# Reading a Nanobody Interface on a Helical Repeat Protein

Begin with one tyrosine on a helix of the target. Its ring offers a flat face to pack against, and its hydroxyl can take part in hydrogen bonds. What should a binder place beside it, and beside its neighbours?

The target is a tetratricopeptide repeat protein from Alphaproteobacteria, perhaps one domain of it; such repeats are built from paired helices and often mediate contacts between proteins. The binder is a nanobody. Everything here, structures and outcomes alike, is computed, and nothing has been measured at the bench.

Target sequence: MNFLPPRRKHLNTTLKTAIAAITLAGMTGTAMANDTQLQFSVESNATRSISSAATAFERGDYAKSVSFSKYALKQGLKKSRKTAALSNLCAALGVQAQYDDAMEACNKALELKPDNWRALSNRAVLHSLTGNEEQARTDMQAAIVLAADEPKLAQNQKILG

Starting design: QVQLVESGGGLVQAGGSLRLSCAASGSISSFVIMGWYRQAPGKQRELVATIMSSGSIIYADSVKGRFTISRDNAKNTVYLQMNSLKPEDTAVYYCRHSYIIGSGVLLYWGQGTQVTVSS

The two are predicted to dock like this:
């Protein structure tokens, strides 16, 4: 299992390289932090309100992301769009540490479309966050089979192992 | 930077007790979840116990009633009291902490401490 902090506890050959540039004195270590984070993912290519939820999520306004997702869900969405809204809701609630509600949203998304890679990936992150590591790896592997080219999946898989 | 340092491992006879601790150093002072995992030779790493910032606790079935997890938020430290130890508890024990930053989840692992239970 590969994870950070690695078996190389010395603040890292790669991490030191990024840090040595400027981080100890103000360098942006954000790129290295992003490489070491499990990532939730949101869908932006859908109805206006689903896209607004994704935009709010990307800007860090998670309360608004939840509100837009819930509003979208009240609009009588067809299966594909309902799945996207539920997956976005799962991500936004997960970031807000509302784990039971997040898991319910992810589970509902996957009941509608069991092959939605984004919902699988989001549920894997939730499982890992809450200590269900085996379920996290199972969901992430399923997501990778469906969307091997997605950069966030590769990063999440590297962290989960 | 965050570092997790485990202590309290060692060799103990079956039926004995050990207390593991894991102190977190660095800029993060409030993890959402603190926990313990273990990995025996030839096996996958498995959950032992987690404790959330809310106080909620999960134990693996194999340790319920024998192990107790607790956390001290002021010291940024998690403990695992291990009683009635069995040879099957022999493993490297890792602490793991979770922190949410922005839209990401950071997982921090300790280096591990060996627990060996002799029969």
């Amino acid at each position: 299992m590969n994870f950070l902090p690695p078996r190389r506890k010395h603040l890292n050959t790669t991490l030191k390289t990024a840090i040595a540039a400027i981080t100890l004195a103000g360098m942006t270590g954000t790129a290295m932090a992003n490489d070491t984070q499990l990532q939730f993912s949101v869908e932006s290519n859908a109805t206006r309100s689903i896209s607004s939820a994704a935009t709010a999520f990307e800007r860090g306004d998670y309360a608004k992301s939840v509100s837009f997702s819930k509003y979208a869900l009240k609009q009588g969405l067809k299966k594909s769009r309902k799945t996207a809204a539920l997956s976005n809701l799962c991500a936004a609630l997960g970031v807000q540490a509302q784990y039971d509600d997040a898991m319910e949203a992810c589970n509902k998304a996957l009941e509608l479309k069991p092959d939605n890679w984004r919902a699988l990936s989001n549920r894997a992150v939730l499982h890992s966050l809450t200590g269900n590591e085996e379920q996290a790896r199972t969901d992430m592997q399923a997501a990778i089979v469906l969307a091997a080219d997605e950069p966030k999946l590769a990063q999440n898989q590297k962290i989960l192992g | 930077q965050v570092q997790l340092v485990e202590s309290g491992g060692g060799l103990v006879q079956a039926g004995g007790s050990l207390r593991l601790s894991c102190a977190a150093s660095g800029s993060i002072s409030s993890f959402v979840i603190m926990g313990w995992y273990r990995q025996a030779p030839g096996k996958q790493r498995e959950l032992v116990a987690t404790i959330m910032s809310s106080g909620s606790i999960i134990y693996a079935d194999s340790v319920k009633g024998r192990f107790t997890i607790s956390r001290d938020n002021a010291k940024n430290t998690v403990y695992l009291q291990m009683n009635s130890l069995k040879p099957e508890d022999t493993a490297v024990y890792y602490c793991r902490h979770s922190y949410i930053i922005g839209s990401g989840v950071l997982l921090y692992w300790g280096q591990g401490t060996q627990v060996t239970v002799s029969s």

Residues are numbered sequentially along each chain, so the nanobody numbers follow no antibody scheme.

## The CDR3 loop against helix and loop

The tyrosine is the target's Tyr62. In the starting model, the binder's Gly102 and Ser103 hydrogen bond to it through their backbones, and Ser103 also packs on it and on Phe57. Further along CDR3, Val105 pairs backbone to backbone with the target's Leu38, while Ile100 packs on Val95 and Leu129. Arg96, also in CDR3, bonds to the backbone of Ser128. This design is the first template.

What if a CDR3 side chain keeps its size but gains a hydroxyl? The change is valine 105 to threonine.

Result: predicted binding is strongly reduced, and the template stays. Val105 pairs with Leu38 and packs on Leu129; with Thr105 the model finds no dependable placement. The likely reason is polarity, since a hydroxyl suits greasy Leu129 less well than a methyl does.

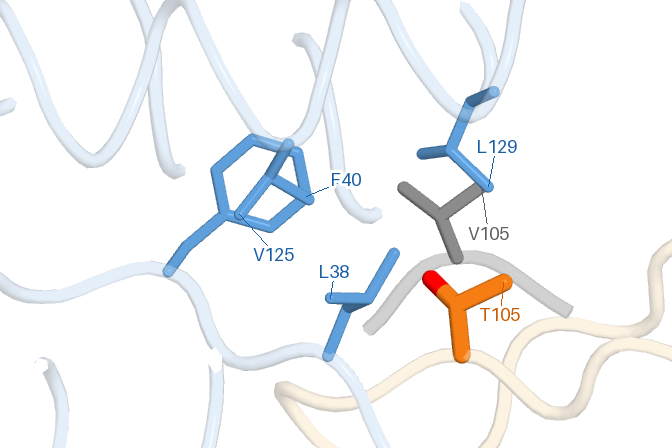
Valine 105 to threonine, old side chain gray and new one orange, with target residues Leu38, Phe40, Val125 and Leu129 in blue. These views use one predicted model apiece and draw its polar contacts as dashes; the discussion ignores those that don't recur across predictions.

Can a residue on the fringe of the contact be made greasier? This round changes serine 98 to leucine, again in CDR3.

Result: the modelled interaction gets much weaker, so Ser98 remains. Ser98 only grazes Leu129, and the leucine version gives no pose to rely on. Leucine is much larger than serine, and there may be no room for it.

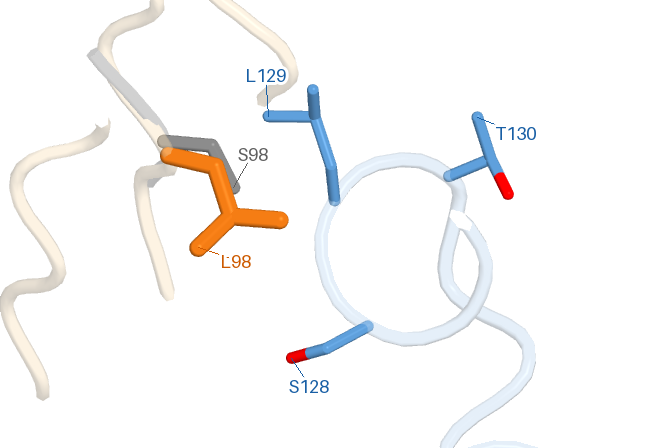
Serine 98 to leucine, laid onto the earlier design's pose, near target residues Ser128, Leu129 and Thr130.

What happens when two CDR3 side chains are trimmed together? The changes are serine 103 to alanine and valine 105 to alanine.

Result: the modelled interface deteriorates, plainly though not drastically, and neither change is kept. Ser103 packs on Phe57 and Tyr62, and Val105 on Leu129; the double variant has no reliably predicted contacts. Lost packing surface may be to blame, but the pair cannot say which position matters.

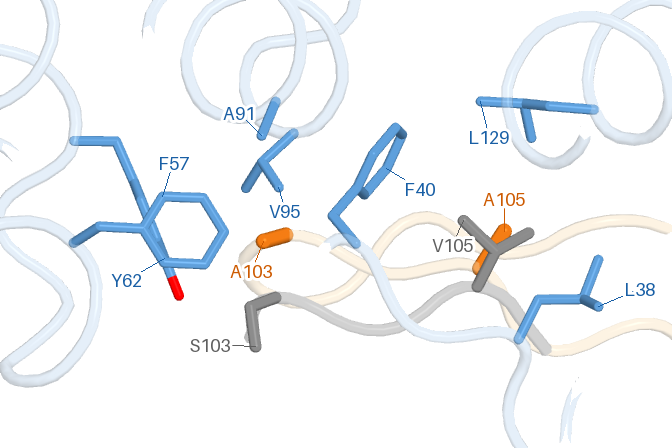
Serine 103 to alanine and valine 105 to alanine, laid onto the earlier design's pose, near target residues Phe57, Tyr62, Leu38 and Leu129.

Does a glycine beside Tyr62 tolerate a side chain? Here glycine 102 becomes valine.

Result: predicted binding falls sharply, and the template keeps its glycine. Gly102 offers Tyr62 a backbone hydrogen bond; the valine variant yields no trustworthy arrangement. A branched side chain where there was none probably crowds the loop.

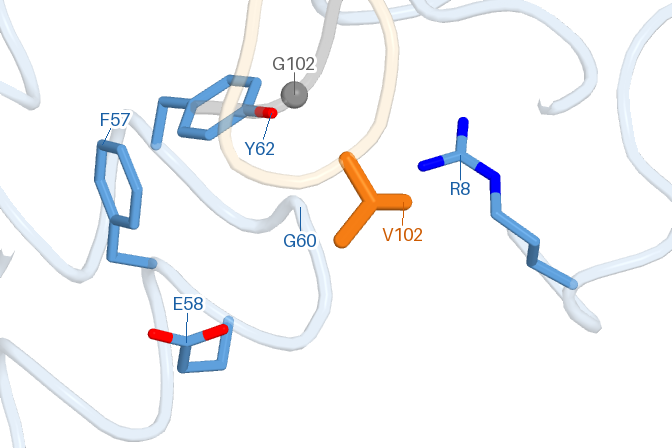
Glycine 102 to valine, near target residues Phe57, Glu58, Gly60 and Tyr62.

Could positive charge help this stretch? Two changes are made at once: valine 105 to lysine and tyrosine 108 to lysine.

Result: the modelled interaction is far weaker, and both are dropped. Val105 has the contacts already described, while Tyr108 has no steady contact with the target. Neither lysine can be placed with any assurance. A charge facing Leu129 is a plausible problem, though the round does not separate the two changes.

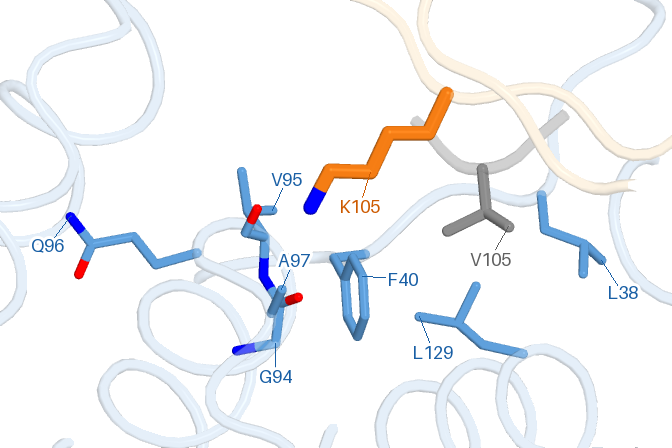
Valine 105 to lysine, laid onto the earlier design's pose, near target residues Leu38, Phe40, Val95 and Leu129.

Would a differently branched side chain fare otherwise at position 98? This time serine 98 changes to isoleucine.

Result: predicted binding is again strongly reduced, and the serine stays. Its light touch on Leu129 gives way to a model with no settled pose. As with leucine, added bulk is the likely difficulty.

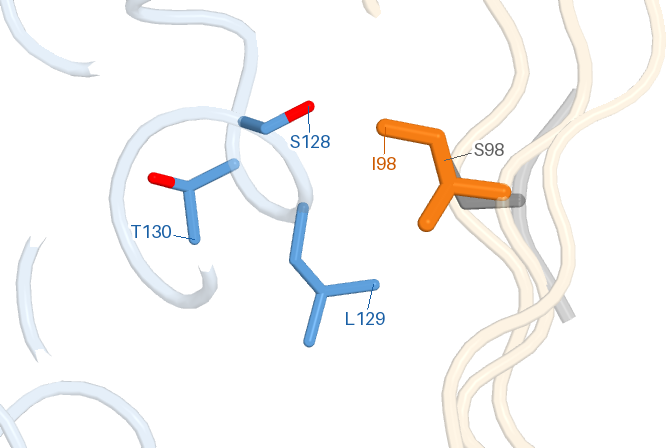
Serine 98 to isoleucine, laid onto the earlier design's pose, near target residues Ser128, Leu129 and Thr130.

And a flat aromatic ring in the same place? The change is serine 98 to phenylalanine.

Result: the modelled interface deteriorates badly, leaving the template as it was. Once more the slight contact with Leu129 is replaced by nothing the model can vouch for. Leucine, isoleucine and phenylalanine are all both larger and greasier than serine, so these rounds cannot fully separate size from polarity.

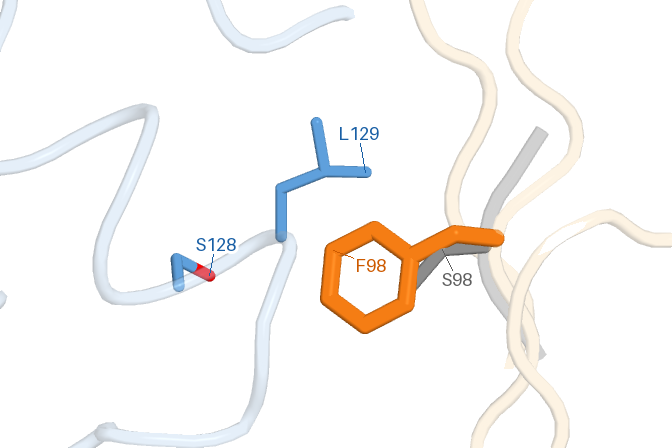
Serine 98 to phenylalanine, laid onto the earlier design's pose, near target residues Ser128 and Leu129.

Tyr62 and Phe57 are aromatic, so would a ring suit position 103? Consider serine 103 to tyrosine.

Result: the modelled interaction becomes much weaker, and Ser103 is retained. The serine's packing on Phe57 and Tyr62, and its backbone bond to Tyr62, have no dependable counterpart in the variant. Tyrosine is probably too large for a spot that holds a serine.

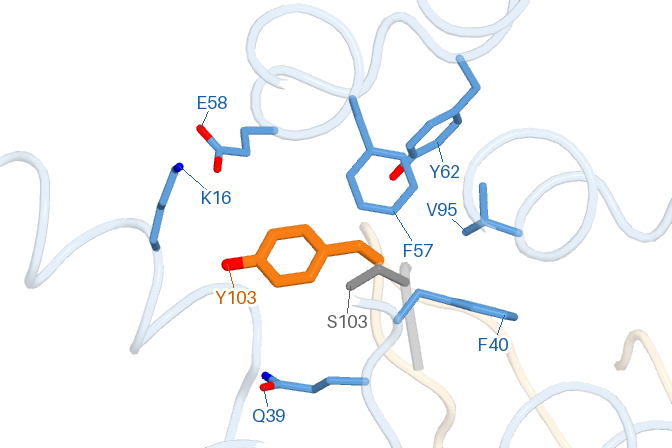
Serine 103 to tyrosine, near target residues Phe57, Tyr62, Phe40 and Val95.

## The CDR2 edge and the middle of CDR3

What does the edge of the interface prefer, grease or charge? In CDR2, isoleucine 58 changes to lysine.

Result: predicted binding is improved, and Lys58 enters the template. Ile58 scarcely meets Thr130, whereas Lys58 hydrogen bonds to the target's Asn132. Val105 also comes to pack on Leu38. A polar side chain probably suits this polar edge better than a greasy one.

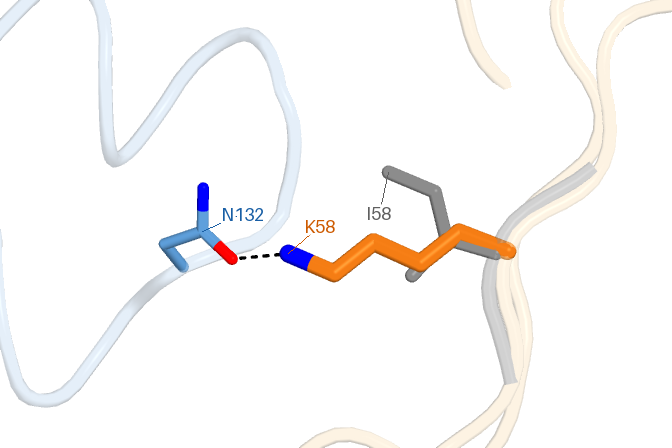
Isoleucine 58 to lysine, with the old binder laid onto the new pose, near target residue Asn132.

Can proline stand in for a greasy CDR3 residue? This round takes isoleucine 100 to proline.

Result: predicted binding is strongly reduced, so Ile100 stays. Ile100 packs on Val95 and Leu129; Pro100 keeps only a faint touch on Val95. The pose shifts, and Val105 loses its packing on Leu38 and Val125. Tyr37 gains a bond to Glu133 but loses one to the backbone of Gly131, and Leu107 gains a backbone pairing with Thr36. Proline's smaller greasy surface may account for part of the loss.

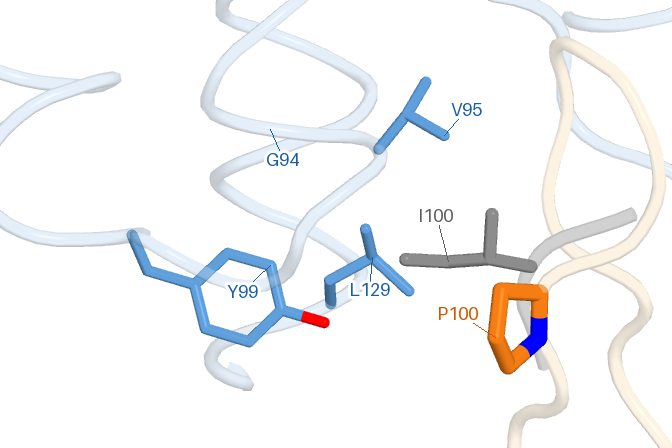
Isoleucine 100 to proline, near target residues Gly94, Val95, Tyr99 and Leu129.

What if CDR2 gains a ring while CDR3 loses a side chain? The changes are methionine 52 to phenylalanine and serine 103 to glycine.

Result: the modelled interface improves, and both changes join the template. Met52 packs on Tyr99; Phe52 packs on Tyr99 and Thr130. Gly103 gives up the serine's packing on Phe57 and Tyr62 but keeps the backbone bond to Tyr62. The pose shifts, and Tyr37 loses its bond to the backbone of Gly131. An aromatic ring beside Tyr99 may help, but the gain belongs to the pair.

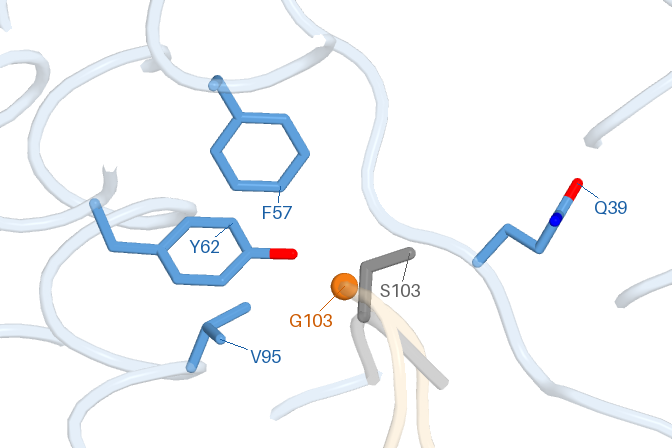
Serine 103 to glycine, near target residues Gln39, Phe57, Tyr62 and Val95.

Now that its neighbour is glycine, how does position 105 respond to trimming by itself? The change is valine 105 to alanine.

Result: predicted binding is greatly improved, and Ala105 is carried forward. Val105 packs on Leu38, Val125 and Leu129; Ala105 loses all that packing and keeps the backbone pairing with Leu38. As the pose shifts, Phe31 packs on Ala97, Leu47 packs on Gly131, and Lys58 bonds to the backbone of Thr130. Perhaps the smaller side chain lets the binder settle where these other contacts form.

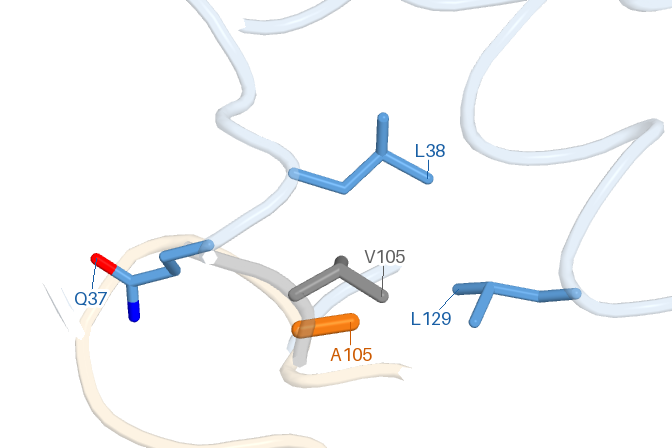
Valine 105 to alanine, with the old binder laid onto the new pose, near target residues Gln37, Leu38 and Leu129.

## The length of CDR3, with CDR1 beside it

Can the CDR3 glycines carry side chains in this new setting? Glycine 102 and glycine 104 both change to valine.

Result: the modelled interaction gets much weaker, and the glycines stay. Val102 keeps the backbone bond to Tyr62 and even packs on Ile19, while Val104 packs on Gln37 where Gly104 only brushed the nearby loop. Ala105 gains Leu129, and Leu107 a backbone pairing with Thr36. Against that, the pose shifts and contacts from Phe31 to Ala97, Ile101 to Gln37 and Leu107 to Ile159 disappear. Added bulk in the loop is a likely cause, shared between the two changes.

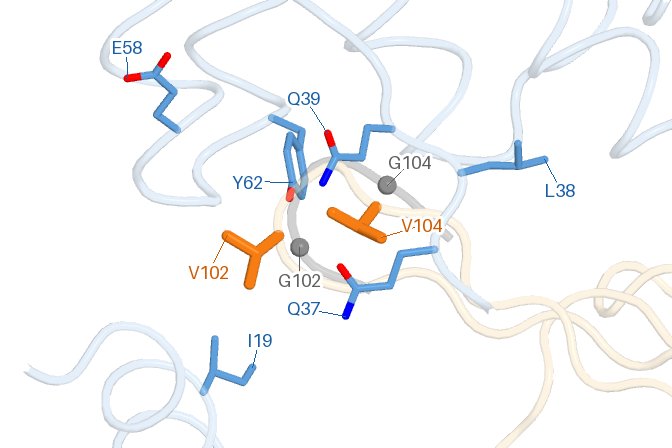
Glycine 102 to valine and glycine 104 to valine, with the old binder laid onto the new pose, near target residues Ile19, Gln37, Leu38 and Tyr62.

If a residue bonds through its backbone, does its side chain matter? Isoleucine 101 changes to alanine.

Result: predicted binding is plainly reduced, so Ile101 remains. The backbone hydrogen bond to the target's Gln37 survives, and Ala105 even gains packing on Leu129 as the pose shifts. These contacts do not explain the loss.

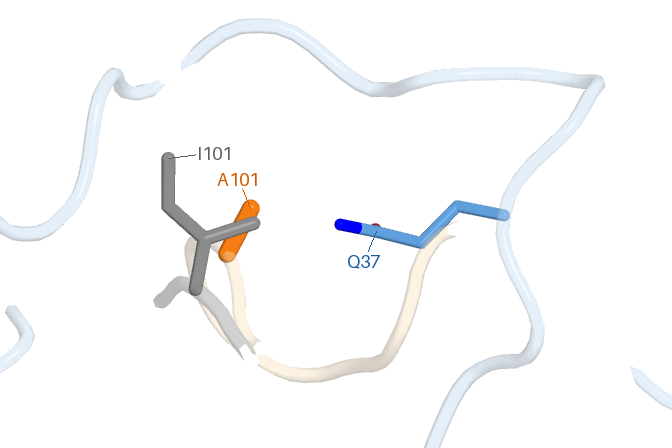
Isoleucine 101 to alanine, with the old binder laid onto the new pose, near target residue Gln37.

Can an uncharged ring replace an arginine that faces an acid? The change is arginine 96 to tyrosine.

Result: the modelled interface deteriorates severely, and the arginine is kept. In the template, Arg96 bonds to both the backbone and the side chain of Ser128 and forms a salt bridge with Glu133. No reliable pose emerges with Tyr96. Tyrosine carries no positive charge to answer Glu133, which is the probable reason.

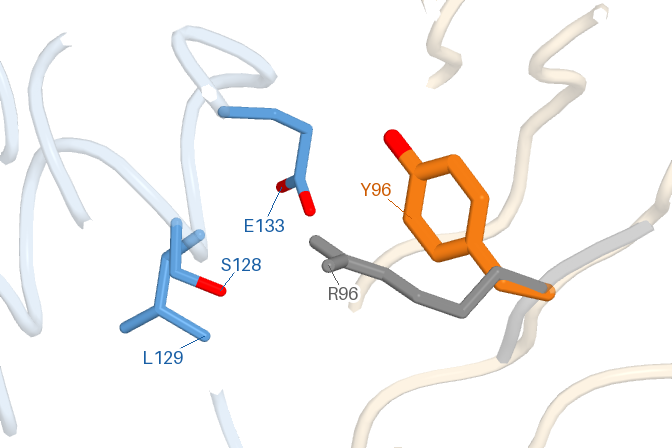
Arginine 96 to tyrosine, laid onto the earlier design's pose, near target residues Ser128, Leu129 and Glu133.

How much do very small differences matter? Isoleucine 33 in CDR1 changes to valine, and glycine 104 in CDR3 to alanine.

Result: predicted binding is reduced, clearly but not drastically, and neither change is adopted. Val33 still packs on Tyr99 and Leu129, as Ile33 does, and Ala104 gains packing on Gln39. Ala105 also reaches Leu129, and Leu107 pairs with Thr36. Yet the pose shifts, and Phe31 loses Ala97, Ile100 loses Tyr99, and Ile101 loses its bond to Gln37. Even one methyl at position 104 may disturb the loop, but the change at 33 is not ruled out.

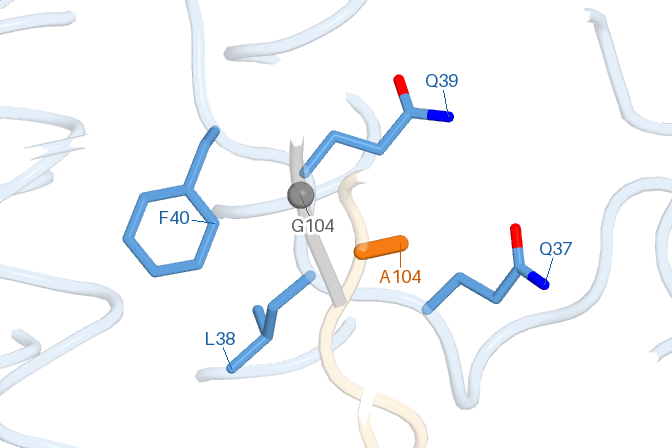
Glycine 104 to alanine, near target residues Gln37, Leu38, Gln39 and Phe40.

## The assembled interface

The best design overall is the template that took up valine 105 to alanine. It differs from the start by Phe52, Lys58, Gly103 and Ala105, and its predicted binding is much improved over the starting design.

Final design: QVQLVESGGGLVQAGGSLRLSCAASGSISSFVIMGWYRQAPGKQRELVATIFSSGSIKYADSVKGRFTISRDNAKNTVYLQMNSLKPEDTAVYYCRHSYIIGGGALLYWGQGTQVTVSS

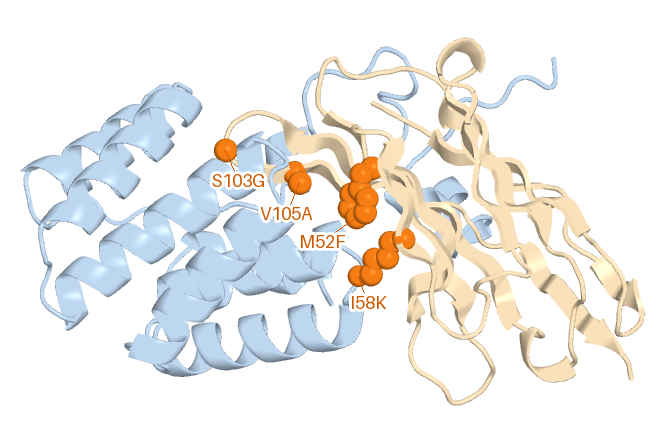
The whole final complex, target pale blue and binder pale orange, with the side chains that differ from the start shown as orange spheres.

## What this target wants from a binder

For Glu133 and Ser128, the predictions favor a long, positively charged side chain: keep Arg96. Arg45 also forms a modelled salt bridge with Glu133, although it lies near the target's like-charged Arg137.

Around Tyr62 and the loop from Gln37 to Phe40, they favor a slim CDR3 that bonds through its backbone. Keep glycine at 102, where valine lowers predicted binding alone and in company. Glycine at 104 looks preferable too, though it was only ever changed alongside another residue. At 103, glycine sits in the best design and tyrosine fares badly, but glycine's own share is unproven.

Position 105 depends on its surroundings. Alanine does very well beside Gly103, yet the earlier pairing with Ala103 does poorly. Threonine is unfavorable, and lysine was tested only with a second change.

Near Val95, Tyr99 and Leu129, greasy side chains are favored: isoleucine at 100 rather than proline, and isoleucine at 33, more tentatively. Phenylalanine at 52 is promising but was never isolated. Keep isoleucine at 101 as well, even though its contacts do not show why. At 98, keep serine and avoid large greasy residues.

At the polar edge by Thr130 and Asn132, lysine at 58 is favored over isoleucine. Above all, the models warn against filling space in CDR3 simply because a greasy or aromatic neighbour is close by.